Mutating a nanobody against a Bacillaceae isochorismatase

The target is an isochorismatase from Bacillaceae: MSSALIIIDVQKGMFPAGAAVYKGDGLIFTIQNLLGKARAAGVPVIYIQHNAPAGKPLEYGTEGWKIHEGIKPRSVDVIVQKTTPDSFFHTTLDKELNKKGIDHLYLAGIQTEACVDTTCRSAFGKGYKVTLVSDAHSTWDSGELTAKQIINHHNGVLRWFADVYPADEIEFAAAQPASEMRGE

The starting nanobody, numbered sequentially along its chain: EVQLVESGGGLVQPGGSLTLSCAASGFTISTYFMAWYRQAPGKKRELVAGITTSGGAFYMDSVKGRFTISRDNAKNSVYLQMNSLRAEDTAVYYCAASRNGGVFFPGDDDYWGQGTLVTVSS

Predicted starting complex, target first:
Amino acid sequence: MSSALIIIDVQKGMFPAGAAVYKGDGLIFTIQNLLGKARAAGVPVIYIQHNAPAGKPLEYGTEGWKIHEGIKPRSVDVIVQKTTPDSFFHTTLDKELNKKGIDHLYLAGIQTEACVDTTCRSAFGKGYKVTLVSDAHSTWDSGELTAKQIINHHNGVLRWFADVYPADEIEFAAAQPASEMRGE
Amino acid sequence: EVQLVESGGGLVQPGGSLTLSCAASGFTISTYFMAWYRQAPGKKRELVAGITTSGGAFYMDSVKGRFTISRDNAKNSVYLQMNSLRAEDTAVYYCAASRNGGVFFPGDDDYWGQGTLVTVSS
Repeated sequence: MSSALIIIDVQKGMFPAGAAVYKGDGLIFTIQNLLGKARAAGVPVIYIQHNAPAGKPLEYGTEGWKIHEGIKPRSVDVIVQKTTPDSFFHTTLDKELNKKGIDHLYLAGIQTEACVDTTCRSAFGKGYKVTLVSDAHSTWDSGELTAKQIINHHNGVLRWFADVYPADEIEFAAAQPASEMRGE
Repeated sequence: EVQLVESGGGLVQPGGSLTLSCAASGFTISTYFMAWYRQAPGKKRELVAGITTSGGAFYMDSVKGRFTISRDNAKNSVYLQMNSLRAEDTAVYYCAASRNGGVFFPGDDDYWGQGTLVTVSS
């Protein structure tokens, strides 16, 4: 079993001063720790970058569209572009994962109830094993629900589709040589 | 029927002030992210300011310190106080609402107003 760390939509436009995503500094710190663990274990890191329409904070090609500088991709990392909440729908993600022999995804990112939720369920439906990092996804208040309530609810309901663990309990499995994965 | 109706636009001299209002009907703004966009002649529409359901506000750099967005959930209204106005602030200003953060994120906003014209000229 080979795993990858998937970082969903953690882009500058999610962190405007005064209206950043709930506990955004803590989110970045937690993802930095996950990145350190993944890189030490030789686990691939894949960034999902959302391309929003004109006028939106994540508008393609703008400052807000850029991956957050606190988690800057390395040259070896894969960046996958998307235009819907589903990181697989009409994207290269499935192809990139298959190319690396990956069948286990660790999910982090924004928004808990949108792109993280959708990607989690889509990955499960495609046959991937999914681990949701319980303290590495966030959102905003929405309707009568606080961000904290949304996060806590999703850490419960998404257990139908994923194992759910905090970042401090994550131990990435060492990457398997590709020849062993193809040895059927 | 859902509507957002902007008002308060007009002609003002450079350095002047205006307050734009956006009144919502058919839904309760308390559960929505609210924003002001503007579109100058021959330019793309751009986000000017936004305010979260909990009152956190943000601004594009060129208006920071001059503009203030606020919401009054009891009056179901959002406001844009514009101070120290400049010629480049001339535009049609639009109010927009999004339930799930669409003002910030992917997808179209749920609702848009018709716009109110602000002209800043000497």

All structures and binding outcomes here come from computation, and none has been measured.

What does D109W, in the binder's CDR3, do to the starting design? Predicted affinity is essentially unchanged, so the start remains the running best. Asp109 forms a salt bridge with target Lys56, which tryptophan only grazes, suggesting that this charge pair is dispensable here.

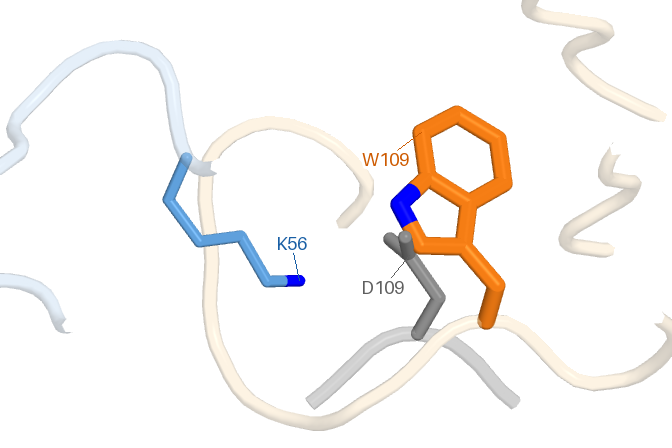
D109W beside target Lys56, with the old side chain gray, the new one orange and target residues blue. Here and below, any dashes link polar atoms that lie close in one sampled model; some don't hold up in repeat predictions, and the text doesn't count them.

How does F33M in CDR1 fare alongside G107D in CDR3? The mutant is predicted to bind more weakly. Phe33 rests on target Trp140, and Gly107 brushes target Pro53 and Lys56. The mutant cannot be placed reliably, so the lost ring and the added charge both remain possible causes.

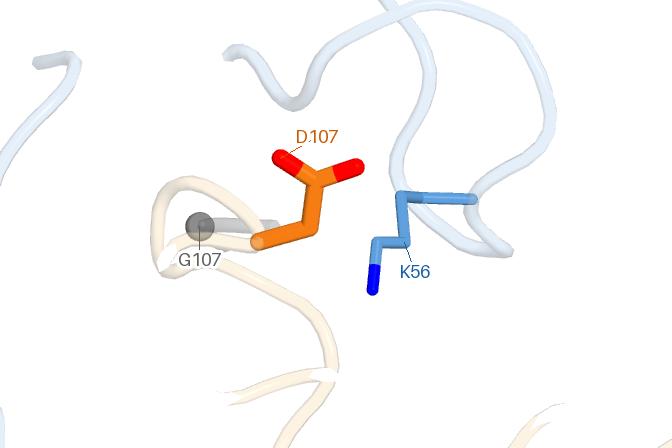
G107D near target Lys56, with the mutant overlaid on the earlier pose.

What happens when CDR2 takes T53H and G56I? Predicted affinity decreases sharply. Thr53 lightly touches target Asp141, as Gly56 does target Gly18 and Ala19. Larger side chains may crowd this edge, though there is no dependable pose to confirm it.

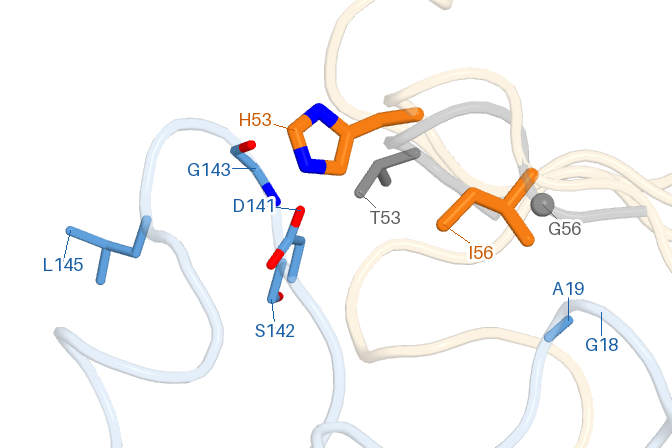
T53H and G56I with target Gly18, Ala19 and Asp141.

What about T53K in CDR2 with F104Y in CDR3? The pair is computed to be unfavorable. It puts a charge where Thr53 skims target Asp141 and a hydroxyl on the ring that lies against target Pro57. The new contacts are uncertain.

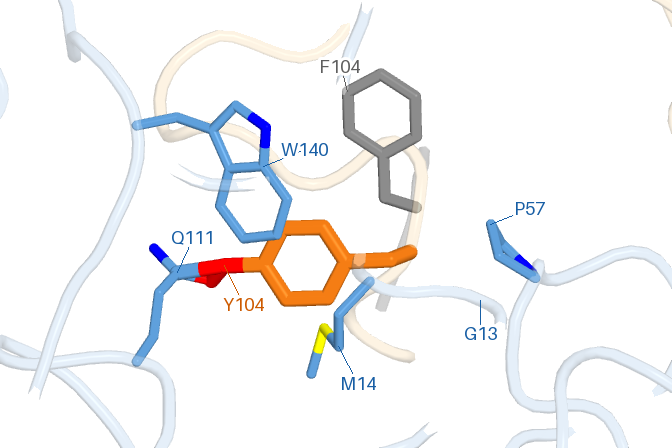
F104Y among target Met14, Pro57 and Trp140.

And F104Y alone? This mutant is also expected to be a weaker binder than the start, so the hydroxyl by itself carries a cost. Its pose is unresolved, but a polar tip may fit poorly in the nonpolar surroundings of target Pro57.

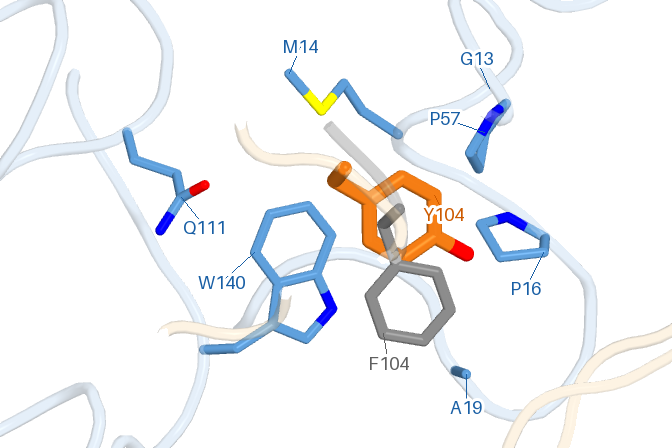
F104Y with target Met14, Pro16, Pro57 and Trp140.

What follows from V103F and F105Y, both in CDR3? Predicted affinity increases, and the mutant becomes the running best. Position 103 still only brushes target Lys56 and Pro57. Where Phe105 leaned on target Gln111, Tyr105 also meets target Met14, His50 and Cys115, and hydrogen-bonds to Asp9 and the Ile110 backbone. This partly polar pocket plausibly suits a ring bearing a hydroxyl, although neither mutation is tested alone.

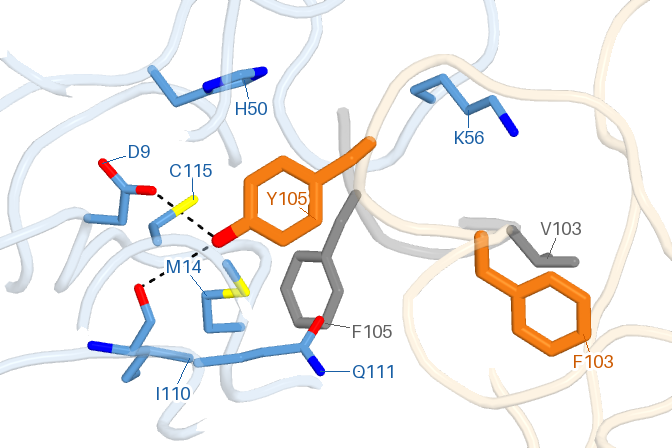
F105Y and V103F with target Asp9, Met14, His50, Lys56 and Gln111.

How does this design respond to F33V in CDR1 plus Y105R in CDR3? It is predicted to bind far more weakly. One aromatic ring is removed from target Trp140 and another from the His50 pocket. Arginine could in principle pair with target Asp9, but no reliable pose emerges, and either mutation could be responsible.

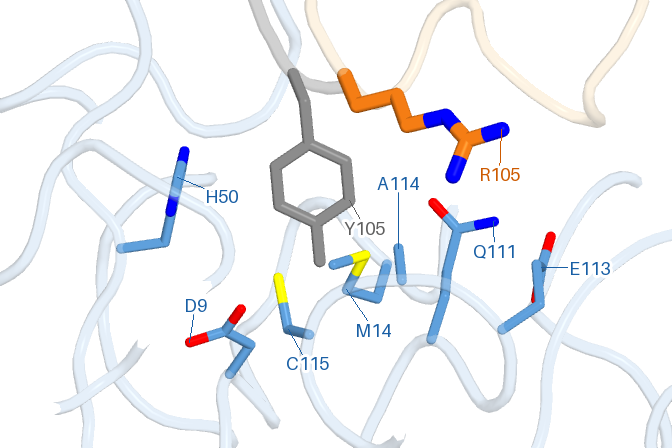
Y105R with target Asp9, His50 and Glu113.

What is the effect of T53R in CDR2 with F104V in CDR3? The combination is computed to be strongly unfavorable, with an uncertain pose. Valine probably cannot span target Met14, Pro57 and Trp140 as Phe104 does. Arginine near target Asp141 may also contribute, since all three mutants that enlarge Thr53 fare poorly, though each carries a second mutation.

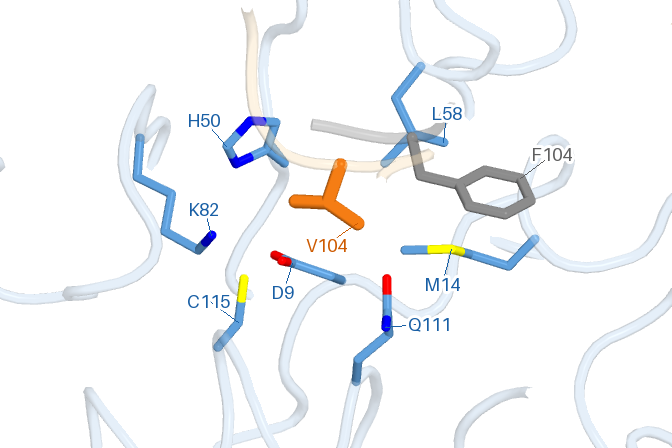
F104V with target Met14, His50 and Leu58.

Where does P106Y in CDR3 lead? The mutant is predicted to bind more tightly and is carried forward. Pro106 sat against target Pro53, whereas Tyr106 only skims Pro53, Lys56 and Pro85, so its own contacts do not explain the gain. Removing proline may let the loop settle differently: binder Tyr105 gains a hydrogen bond to the target's Gln111 backbone, and binder Phe58 meets target Ala19.

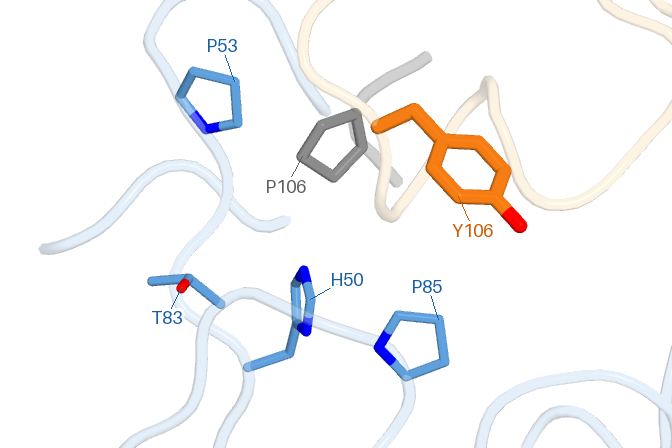
P106Y near target His50, Pro53 and Pro85.

What do F103L and D109T do together in CDR3? Predicted affinity decreases. Phe103's packing against target Pro57 and Asp109's salt bridge to target Lys56 both disappear, and neither replacement finds a lasting partner as the binder shifts. The neutral D109W result points toward position 103, but that was a different substitution in an earlier design.

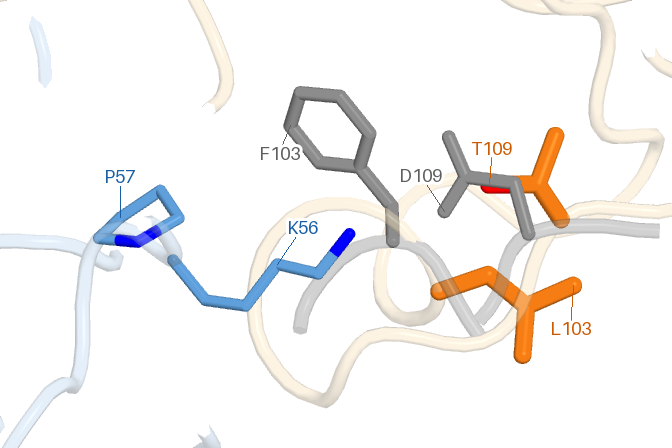
F103L and D109T beside target Lys56 and Pro57.

What if two CDR3 glycines change, through G101W and G107K? Predicted affinity stays about level, and the running best stands. Gly101 grazed target Gln111, while Trp101 rests on target Ala114, and Lys107 merely brushes target Lys56. Binder Asn100 loses its contacts with target Gln111 and Ser142, perhaps cancelling the new packing.

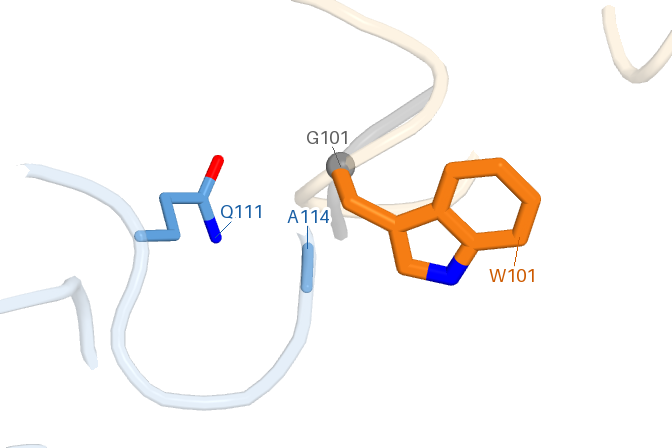
G101W beside target Gln111 and Ala114.

How does F33Y in CDR1 turn out? It is computed to be favorable and joins the running best. The ring stays on target Trp140, but the pose shifts, and binder Arg99 and Gly101 form backbone hydrogen bonds with target Gly143 and Asp141, respectively. Binder Tyr106 now occupies the His50 pocket, while Tyr105 lies on target Met14, Pro16, Pro57 and Trp140, largely taking over from Phe104. The benefit may come from this rearrangement.

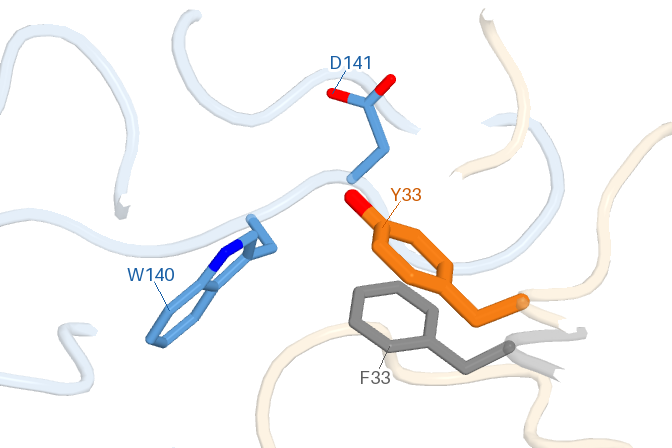
F33Y with target Trp140 and Asp141.

In this pose, what comes of R99K and Y105F in CDR3? The mutant is expected to be a weaker binder. Lys99 preserves arginine's contacts with target Gly143. Phe105, however, loses tyrosine's packing against target Met14 and its hydrogen bonds to the Ala19 and Leu58 backbones, making position 105 the likelier cause.

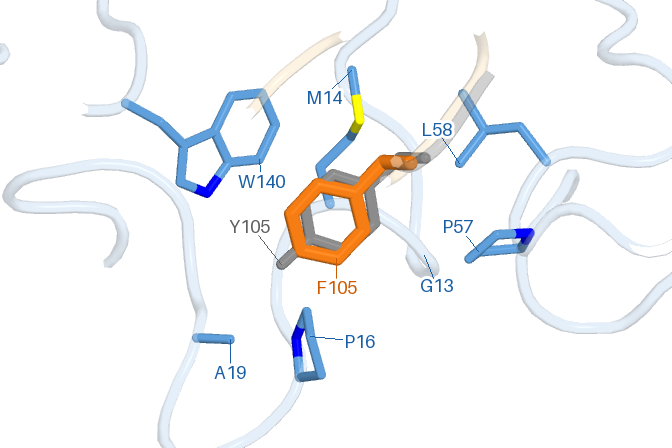
Y105F among target Met14, Ala19, Pro57 and Leu58.

Suppose Y105F is paired with its neighbor Y106F instead? Predicted affinity again decreases. Phe105 gives up the same contacts, while Phe106 stays in the pocket but lacks tyrosine's hydrogen bond to target Gln111. Either hydroxyl, or both, may matter.

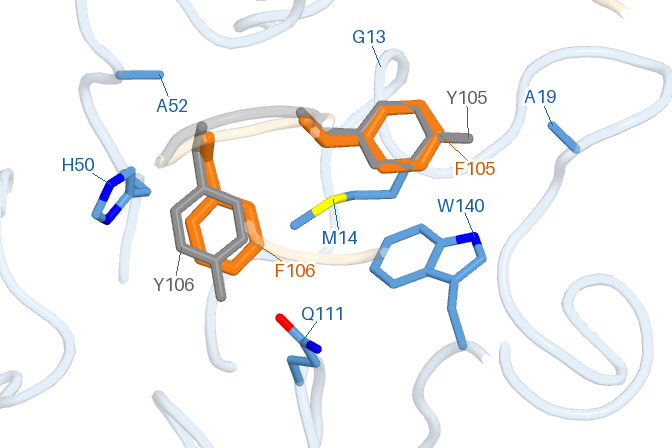
Y106F and Y105F with target Met14, His50, Gln111 and Trp140.

What does Y106D do by itself? It is computed to be unfavorable. Tyr106 contacts target Met14, His50, Leu58, Gln111 and Cys115, whereas Asp106 rests only on Pro53. A short, charged side chain seems a poor substitute for a ring that fills this pocket.

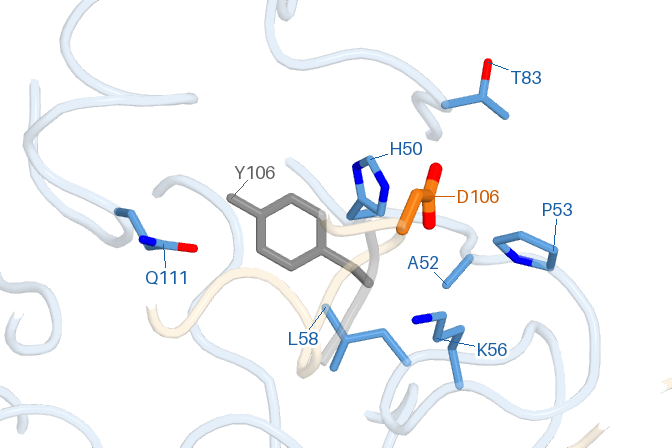
Y106D near target His50, Pro53 and Gln111.

How do N100Q and Y105L in CDR3 compare with the running best? The mutant is expected to be a stronger binder and takes its place. Gln100 keeps asparagine's hydrogen bond to target Ser142 but drops those to Gln111 and Glu113. Leu105 retains target Met14, Pro57, Trp140 and the Leu58 backbone bond, while losing Pro16 and Ala19. New hydrogen bonds, from binder Tyr33 to the target's Asp141 backbone and from the binder's Gly101 backbone to target Gln111, may outweigh these losses. Neither mutation can be credited separately.

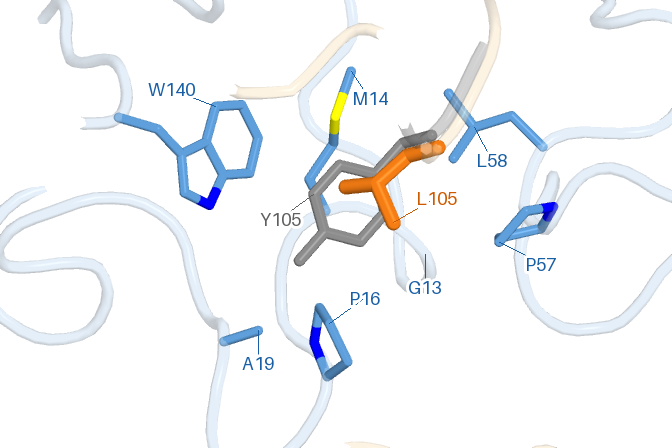
Y105L among target Met14, Pro57, Leu58 and Trp140.

What results from Y33D in CDR1 with L105F in CDR3? Predicted affinity decreases steeply. Asp33 loses tyrosine's bond to target Asp141, possibly repelled by that acidic residue. Phe105 touches more of the target than leucine did, but the binder shifts, pulling its Thr31, Lys44 and Thr52 off target Gly143, Ala54 and Ala19. Both mutations may play a part.

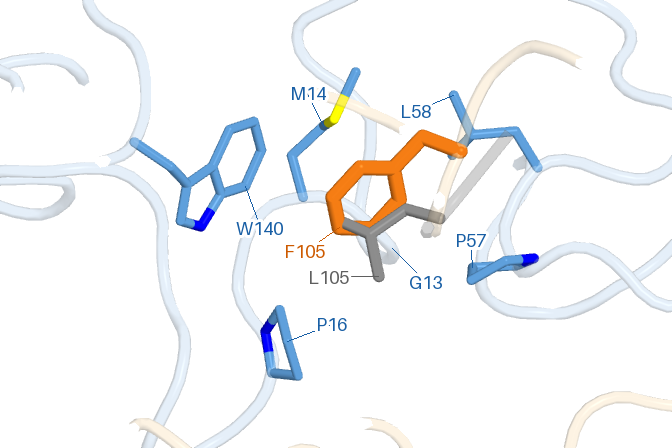
L105F with target Gly13, Met14, Pro57 and Trp140.

And what of L105D alone? The mutant is predicted to bind much more weakly. Asp105 abandons leucine's patch on target Met14, Pro57 and Trp140 and only grazes Lys56, probably because burying a charge there is costly. Binder Phe104 moves onto the patch, but in the altered pose binder Arg99 loses target Gly143.

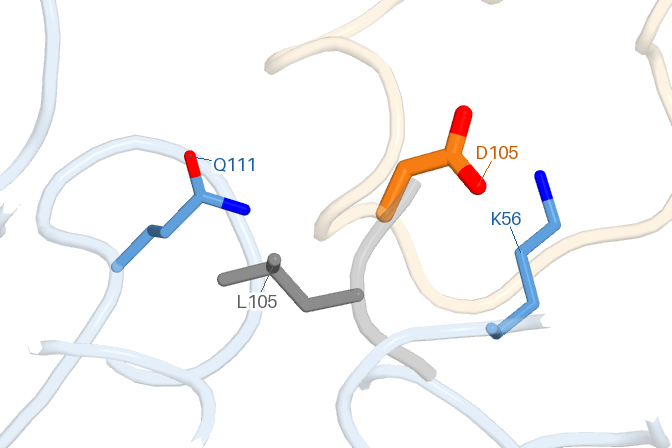
L105D near target Lys56 and Gln111, with the earlier binder overlaid on the new pose.

The best design overall carries F33Y, N100Q, V103F, F105L and P106Y. It has a confidently modelled interface and is predicted to bind far more tightly than the start.

Its sequence: EVQLVESGGGLVQPGGSLTLSCAASGFTISTYYMAWYRQAPGKKRELVAGITTSGGAFYMDSVKGRFTISRDNAKNSVYLQMNSLRAEDTAVYYCAASRQGGFFLYGDDDYWGQGTLVTVSS

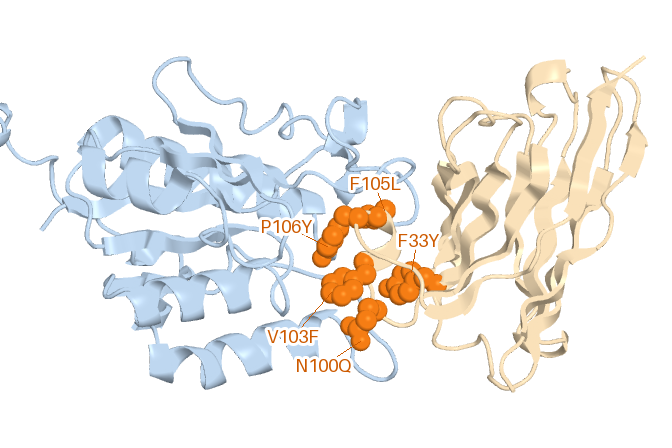
The final complex, with the target pale blue, the binder pale orange and side chains that differ from the start as orange spheres.

What, then, does this target want from a binder? The predictions favor a CDR3 that covers two neighboring sites. Position 105 needs an uncharged, largely hydrophobic side chain, such as leucine or tyrosine, on target Met14, Pro57 and Trp140. Position 106 does best with tyrosine, which packs beside target His50 and hydrogen-bonds to Gln111. Around these anchors, binder Tyr33, Arg99 and Gln100 hydrogen-bond to the target loop from Asp141 to Gly143, while framework Tyr37, Lys44 and Leu47 meet the target loop around Lys56.

The predictions disfavor aspartate at binder positions 105 and 106 and, in the starting pose, tyrosine at 104. Paired mutations argue more tentatively against enlarging Thr53, removing the rings at 33, 103 or 104, or returning 105 to phenylalanine. Because CDR3 can change which residue fills each site, a side chain is best judged by the target surface it meets in the current pose.